Scientist: The target is an allantoicase domain-containing protein: MNLLALECGADQVAWSDAHYGEPRKLLRPGRGINMGDGWETRRRREPGNDWCILALGHKGIPESIEVDTAHFKGNFPAACSIQAACVEADEGTAASLVTQSMFWPTLMERQSLEADAIMKFTDLKELGAITHIRFNMIPDGGVSRLRLFGKPVL

The starting nanobody, numbered sequentially, is: QVQLVESGGGSVQAGGSLRLSCAASGSISGIFVMGWYRQAPGKQRELVAAITDSGPSLYADFVKGRFTISRDNAKNTVYLQMNSLKPEDTAVYYCKAIKISPKNPGAFFEYWGQGTQVTVSS

Here is the predicted structure of the unmutated complex.
């Protein structure tokens, strides 16, 4: 099951930059139709990386990640990583989650990305069930789609 | 828009202490977290500590117990008290501020200082 499916209730929460396209586009069904159909940030002139926080549609245990850089031939990130947590249902404004997410444990270590490709990753840390992720682009650029396959927790 | 100026860096012997300061100026309304990062030569910049307007102070595992972050809201200044310094604490220390976008709900702007060098000799 894709725990980040927009049609199943996943949504964007917060982001560092979305100048050329908002993070919600990562969660759309199917492959992106063009570069505008993805999350894309400005080229960073500052240290650090671009990030977004996404709420899962269902609490679940992650099994694999797909990162799709469709249409990003020259402006795909060098790498990405994912931090994750289980956030209690009565907790967390967007600002509170931004702060907490800085300290969330790693779900997926830094992985190199390629242009205009679907990449699948299965070497994930065992965090148990999660409700939110922090998706880090390193340092910036565009990603078309993000999938988080796993088992929903009943 | 937001300018961050670090100070208090310098050289100290192992076991010593330093106090870093970060003064925020400019369009500071909406800053809700400030923090410290560090970058040693050949390494990636890593989070050290963060402090919020209303929440508890947070620390990376490797510095918990030796460093204390605090703030002076009247001066818009954040401090990092660094005790029991070790040679591996040698790095450039950077201040970061995060500001809520007034126009785009969900967008958060990040600002960095220029950094201050901390050198710990054995």
């Amino acid at each position: 099951m894709n725990l980040l499916a927009l049609e199943c209730g996943a949504d964007q929460v917060a982001w560092s930059d979305a100048h050329y396209g908002e993070p919600r586009k990562l969660l759309r069904p199917g492959r992106g139709i063009n570069m505008g159909d993805g999350w894309e940030t400005r080229r960073r002139r500052e240290p650090g990386n671009d990030w977004c926080i996404l709420a899962l549609g269902h609490k679940g245990i992650p099994e694999s990640i797909e990162v799709d850089t469709a249409h990003f031939k020259g402006n795909f990130p060098a790498a990405c990583s994912i931090q994750a947590a289980c956030v209690e249902a009565d907790e967390g404004t967007a600002a509170s989650l931004v702060t907490q997410s800085m300290f969330w444990p790693t779900l997926m270590e830094r992985q190199s990305l390629e242009a205009d490709a679907i990449m699948k990753f299965t070497d994930l840390k065992e965090l148990g069930a999660i409700t939110h992720i922090r998706f880090n682009m390193i340092p910036d650029g565009g990603v078309s789609r993000l999938r988080l396959f796993g088992k929903p927790v009943l | 828009q937001v300018q961050l100026v670090e100070s208090g860096g310098g050289s100290v012997q192992a076991g010593g202490s330093l106090r870093l300061s970060c003064a925020a100026s400019g369009s500071i309304s909406g800053i809700f977290v400030m923090g410290w990062y560090r970058q040693a030569p050949g390494k990636q910049r890593e989070l050290v500590a963060a402090i919020t307007d209303s929440g508890p102070s947070l620390y990376a595992d490797f510095v918990k117990g030796r460093f204390t972050i605090s703030r002076d809201n009247a001066k818009n200044t954040v401090y990092l008290q660094m005790n029991s310094l070790k040679p591996e604490d040698t790095a450039v220390y950077y201040c970061k501020a995060i500001k809520i976008s007034p126009k785009n709900p969900g967008a958060f702007f990040e600002y960095w200082g220029q950094g201050t060098q901390v050198t710990v000799s054995s």

Colleague: All structures and effects on binding here are a model's predictions, presumably reasonable but not measured.

Scientist: What do the binder changes I98→V and E110→T do?

Colleague: In CDR3, I98 touches the target's V98, while E110 forms a salt bridge with target R44 and hydrogen-bonds to target W51. The mutant is expected to be a far weaker binder and cannot be placed reliably. Either shortened side chain could be responsible.

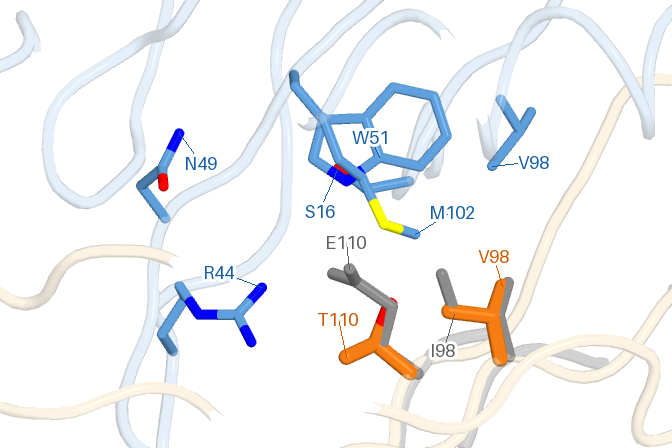
I98→V and E110→T near target R44, W51 and V98, with old side chains gray, new ones orange and target residues blue. Dashes in these pictures mark polar contacts in a single prediction; the description keeps to bonds found in a majority of the models.

Scientist: And F108→P, also in CDR3?

Colleague: F108 nestles among target A14, W51, A94, A95 and V98, and its backbone hydrogen-bonds to that of target W15. Proline is predicted to impair binding severely, leaving no trustworthy pose. It lacks both the aromatic ring and a backbone NH, so packing and pairing may both suffer.

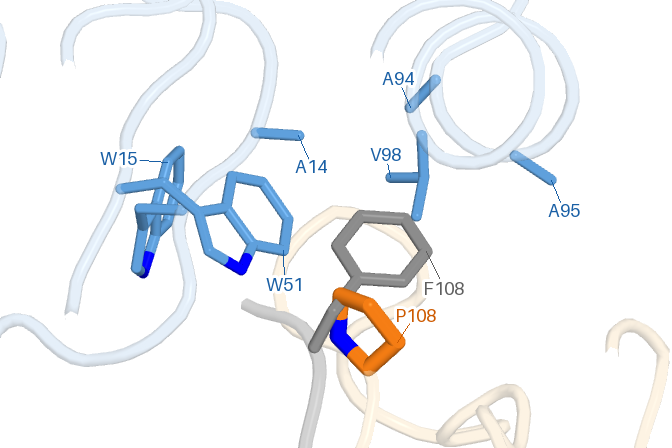
F108→P among target W15, W51, A95 and V98.

Scientist: What about F32→Y with A107→V?

Colleague: F32, in CDR1, lies against target A95 and V98, and A107 against target W15. This mutant ranks far worse. Both contact patches persist, and the tyrosine adds a hydrogen bond to A95's backbone, but binder I98 loses target V98. These shifts don't clearly explain so large a drop.

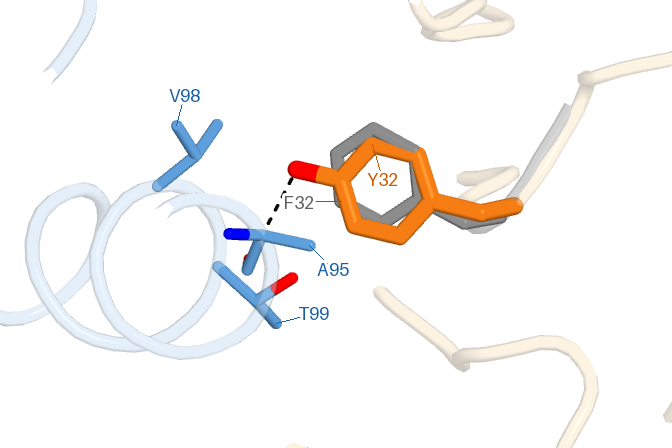
F32→Y beside target A95, V98 and T99.

Scientist: How do L58→K and I100→V fare?

Colleague: L58, in CDR2, rests on target F103, while I100 has no lasting target contact. The pair is predicted to strengthen binding and becomes the running best. Lysine keeps F103 and also reaches target Q100, perhaps thanks to its length. V100 stays out of contact, though an indirect contribution is possible.

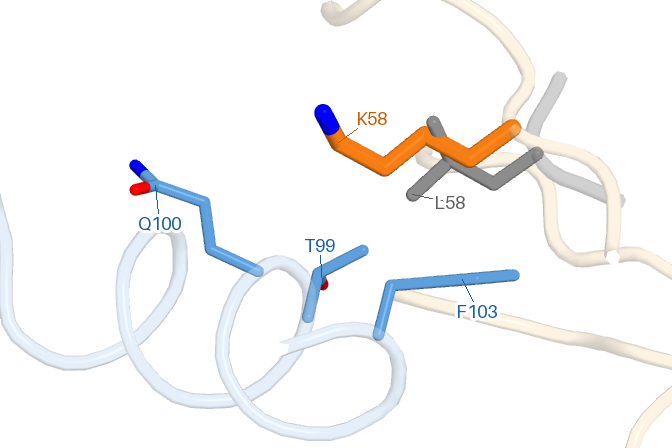
L58→K beside target Q100 and F103.

Scientist: Suppose we add F108→W and E110→R?

Colleague: F108 fills its hydrophobic pocket, and E110 still bonds to target W51, though no longer to R44. Together the changes are expected to reduce affinity sharply, and the pose becomes uncertain. Tryptophan may be too bulky, or arginine may be repelled by nearby target arginines.

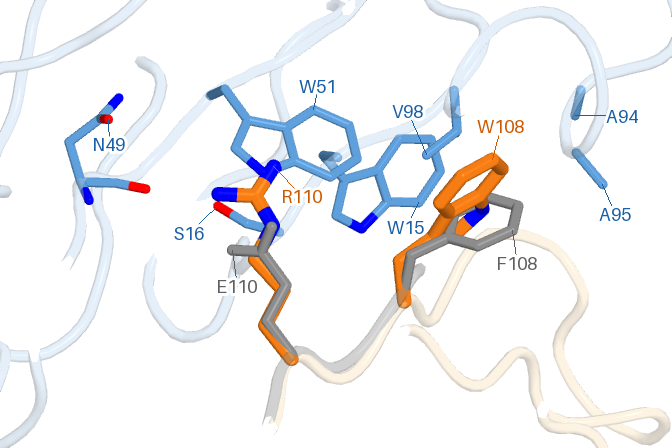
F108→W and E110→R, laid onto the earlier design's pose, near target W15, W51 and V98.

Scientist: What happens with G106→R?

Colleague: This CDR3 glycine only pairs its backbone with target W15. Arginine is predicted to improve binding and joins the running best. The pairing stays, and the side chain lies along target V13 and W15 and hydrogen-bonds to Q12's backbone, although binder R45 loses target P47. Having a side chain probably adds packing and steadies the loop.

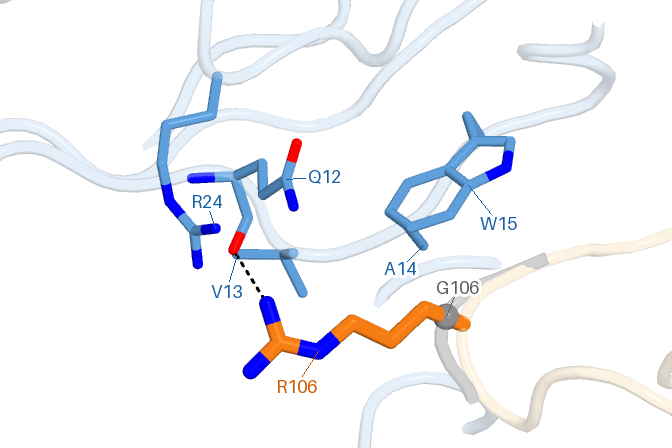
G106→R beside target Q12, V13, W15 and R24.

Scientist: And I98→M?

Colleague: Binder I98 now touches target V98 and M102. Methionine ranks about the same, so isoleucine stays. It reaches the same residues, suggesting either hydrophobic side chain serves, though binder F32 slips off target V98.

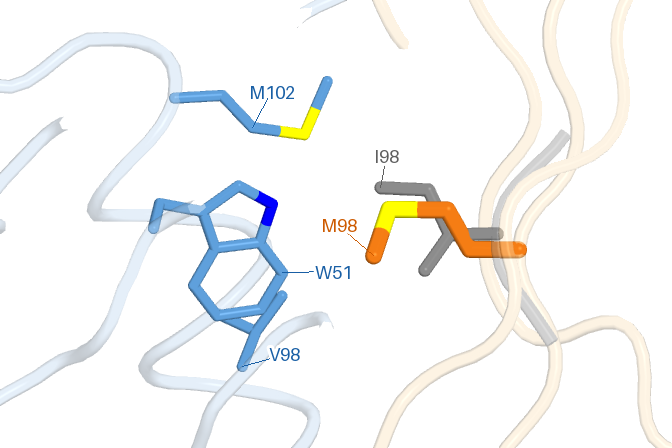
I98→M near target W51, V98 and M102.

Scientist: What about F32→I with A107→L?

Colleague: F32 covers target A95 and V98, and A107 meets target W15. This mutant is expected to be a stronger binder and is the new running best. Those contacts remain, and binder V33 gains target T99 and M102. A smaller residue at 32 may let CDR1 settle closer, or leucine may cover W15 better; neither is isolated.

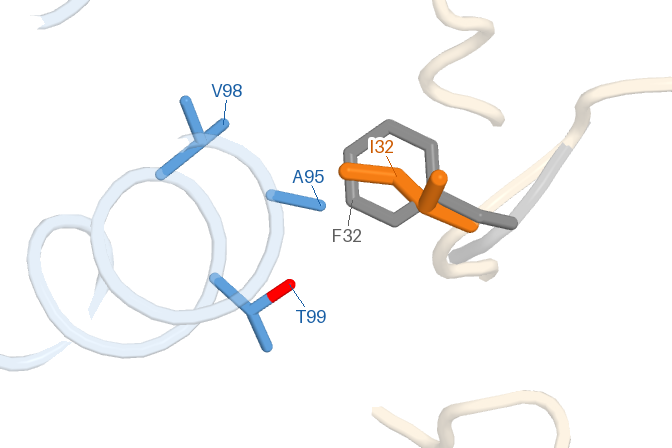
F32→I beside target A95, V98 and T99.

Scientist: How about Y59→R and E110→Y?

Colleague: Y59, in CDR2, only grazes target F103, and E110 lies against target W51 and bonds to it. The combination is predicted to weaken binding greatly. Arginine remains peripheral, while tyrosine keeps W51 and adds a hydrogen bond to target R134. The contacts alone don't account for the loss.

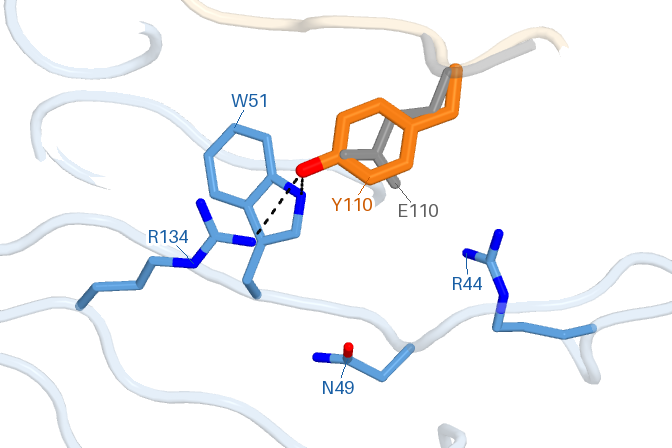
E110→Y among target R44, W51 and R134.

Scientist: Does N104→H matter?

Colleague: N104, in CDR3, just brushes target W15. Histidine is expected to leave affinity about unchanged and isn't kept. It makes fuller contact with W15, which apparently adds little.

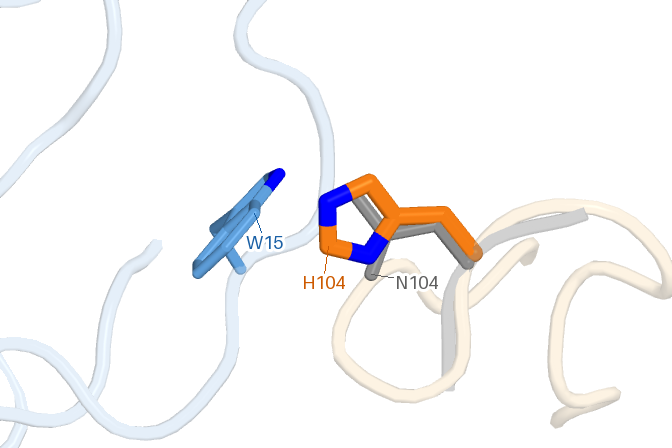
N104→H beside target W15.

Scientist: And Y59→S with F108→L?

Colleague: Y59 skims target F103, while F108 sits in its pocket. The mutant ranks far worse. Serine remains marginal. Leucine keeps the W15 backbone bond and touches target W51 and V98, but loses A14, A94 and A95, and binder I32 lets go of V98. An underfilled pocket is the likelier cause, though unproven.

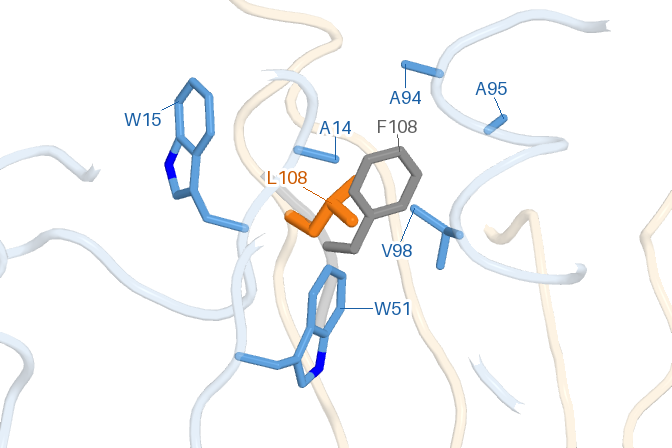
F108→L among target A14, W51, A94, A95 and V98.

Scientist: What do Y59→F and R106→K do?

Colleague: Y59 is at the fringe of target F103. R106 contacts target Q12, V13 and W15, close to the like-charged R24. Predicted binding hardly moves, and the running best stands. Phenylalanine stays at the fringe, and lysine keeps everything except the Q12 bond, which therefore seems dispensable.

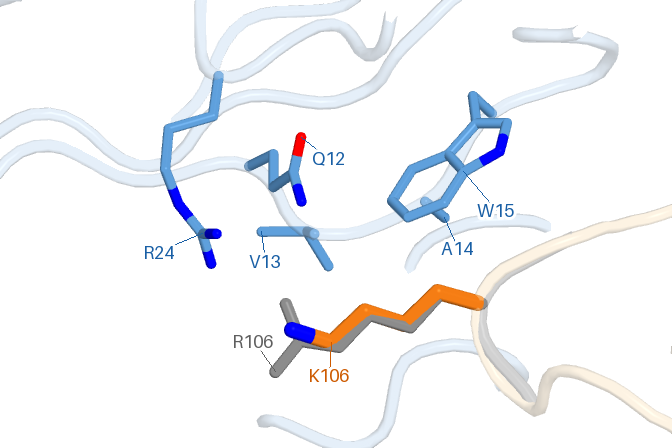
R106→K beside target Q12, V13, W15 and R24.

Scientist: And Y59→R alone?

Colleague: Y59 has only that glancing contact with target F103. The mutant ranks about level and isn't adopted. Arginine is equally peripheral, though binder T52 loses target T99. This points to E110→Y as the damaging change in the earlier pair, perhaps because a negative charge suits the neighborhood of target R44 and R134.

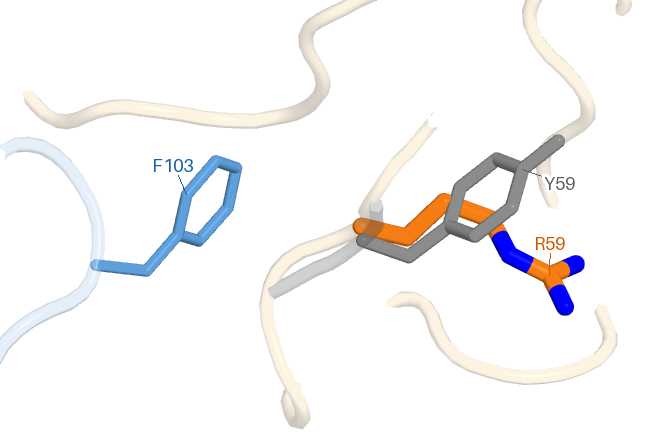
Y59→R near target F103.

Scientist: What about F108→Y?

Colleague: F108's ring contacts target A14, W51, A94, A95 and V98. Tyrosine is expected to be an equally good binder, so phenylalanine remains. Every contact survives, and a new hydrogen bond to A95's backbone brings no evident gain. The shared six-membered ring seems to be what counts.

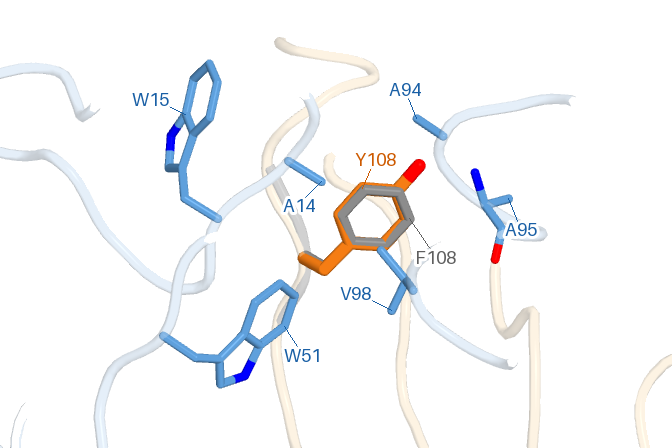
F108→Y among target A14, W51, A94, A95 and V98.

Scientist: How does K58→R compare?

Colleague: K58 leans on target F103. Arginine is predicted to neither improve nor impair binding, so lysine stays. It also rests on F103, as might be expected of another long, basic side chain.

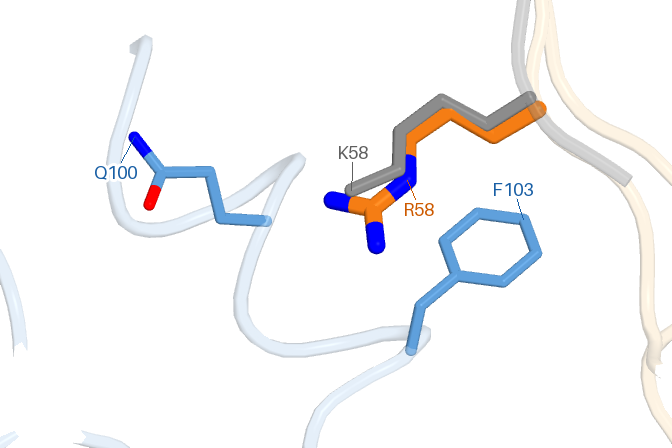
K58→R beside target Q100 and F103.

Scientist: And I32→G with E110→M?

Colleague: I32 touches target A95 and V98, and E110 bonds to target W51. The pair is expected to reduce affinity and is dropped. Glycine loses steady contact, while methionine touches W51 without the hydrogen bond or the charge. Either loss could explain it.

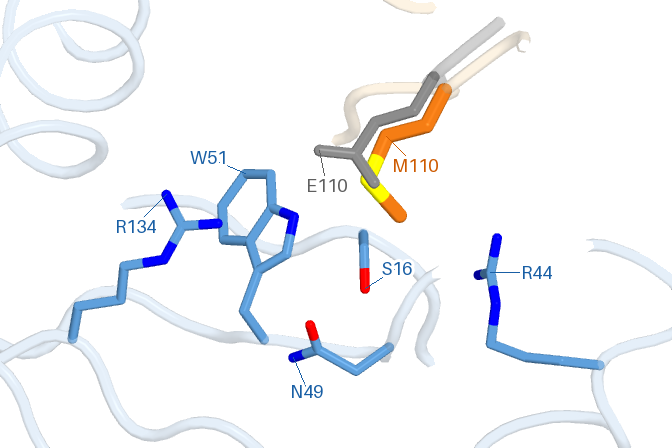
E110→M among target R44, W51 and R134.

Scientist: What about R106→S?

Colleague: R106 spans target Q12, V13 and W15, with R24 nearby. Serine ranks much the same, and arginine is retained. It keeps the backbone pairing and packing with W15 and hydrogen-bonds to V13's backbone. So the advantage over glycine probably needs neither length nor positive charge.

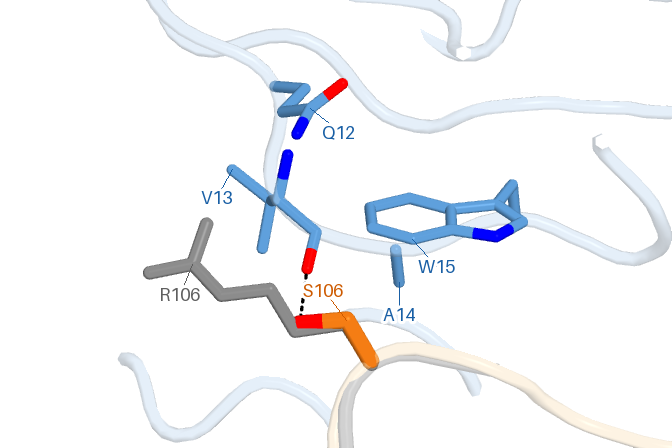
R106→S beside target Q12, V13 and W15.

Scientist: Which design is best overall?

Colleague: The one carrying F32→I, L58→K, I100→V, G106→R and A107→L. It ranks far better than the start, with a confidently predicted interface: QVQLVESGGGSVQAGGSLRLSCAASGSISGIIVMGWYRQAPGKQRELVAAITDSGPSKYADFVKGRFTISRDNAKNTVYLQMNSLKPEDTAVYYCKAIKVSPKNPRLFFEYWGQGTQVTVSS

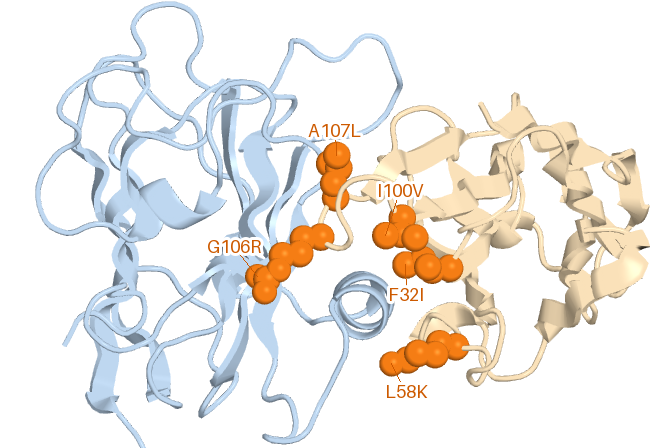
The final complex, with the target pale blue, the binder pale orange and side chains that differ from the start as orange spheres.

Scientist: So what does this target want from a binder?

Colleague: The predictions favor phenylalanine or tyrosine at binder 108, between target W51 and the helix bearing A94, A95 and V98, and glutamate at 110, bonded to W51. They favor backbone pairing with target W15 through 106 and 108, with arginine, lysine or serine rather than glycine at 106.

Along the target's helical surface from A95 to F103, they favor hydrophobic contact from binder I32, V33 and isoleucine or methionine at 98, supported by framework Y37 and L47, with lysine or arginine at 58. Leucine at 107 covers target W15, although the gains involving 32, 58 and 107 all come from paired changes. Binder 59 and 104 look tolerant.

They argue against proline at 108, probably leucine too, and against tyrosine at 110. Every mutant lacking E110 ranks worse, though each carries a second change, and an extra hydrogen bond is no guarantee of better predicted binding.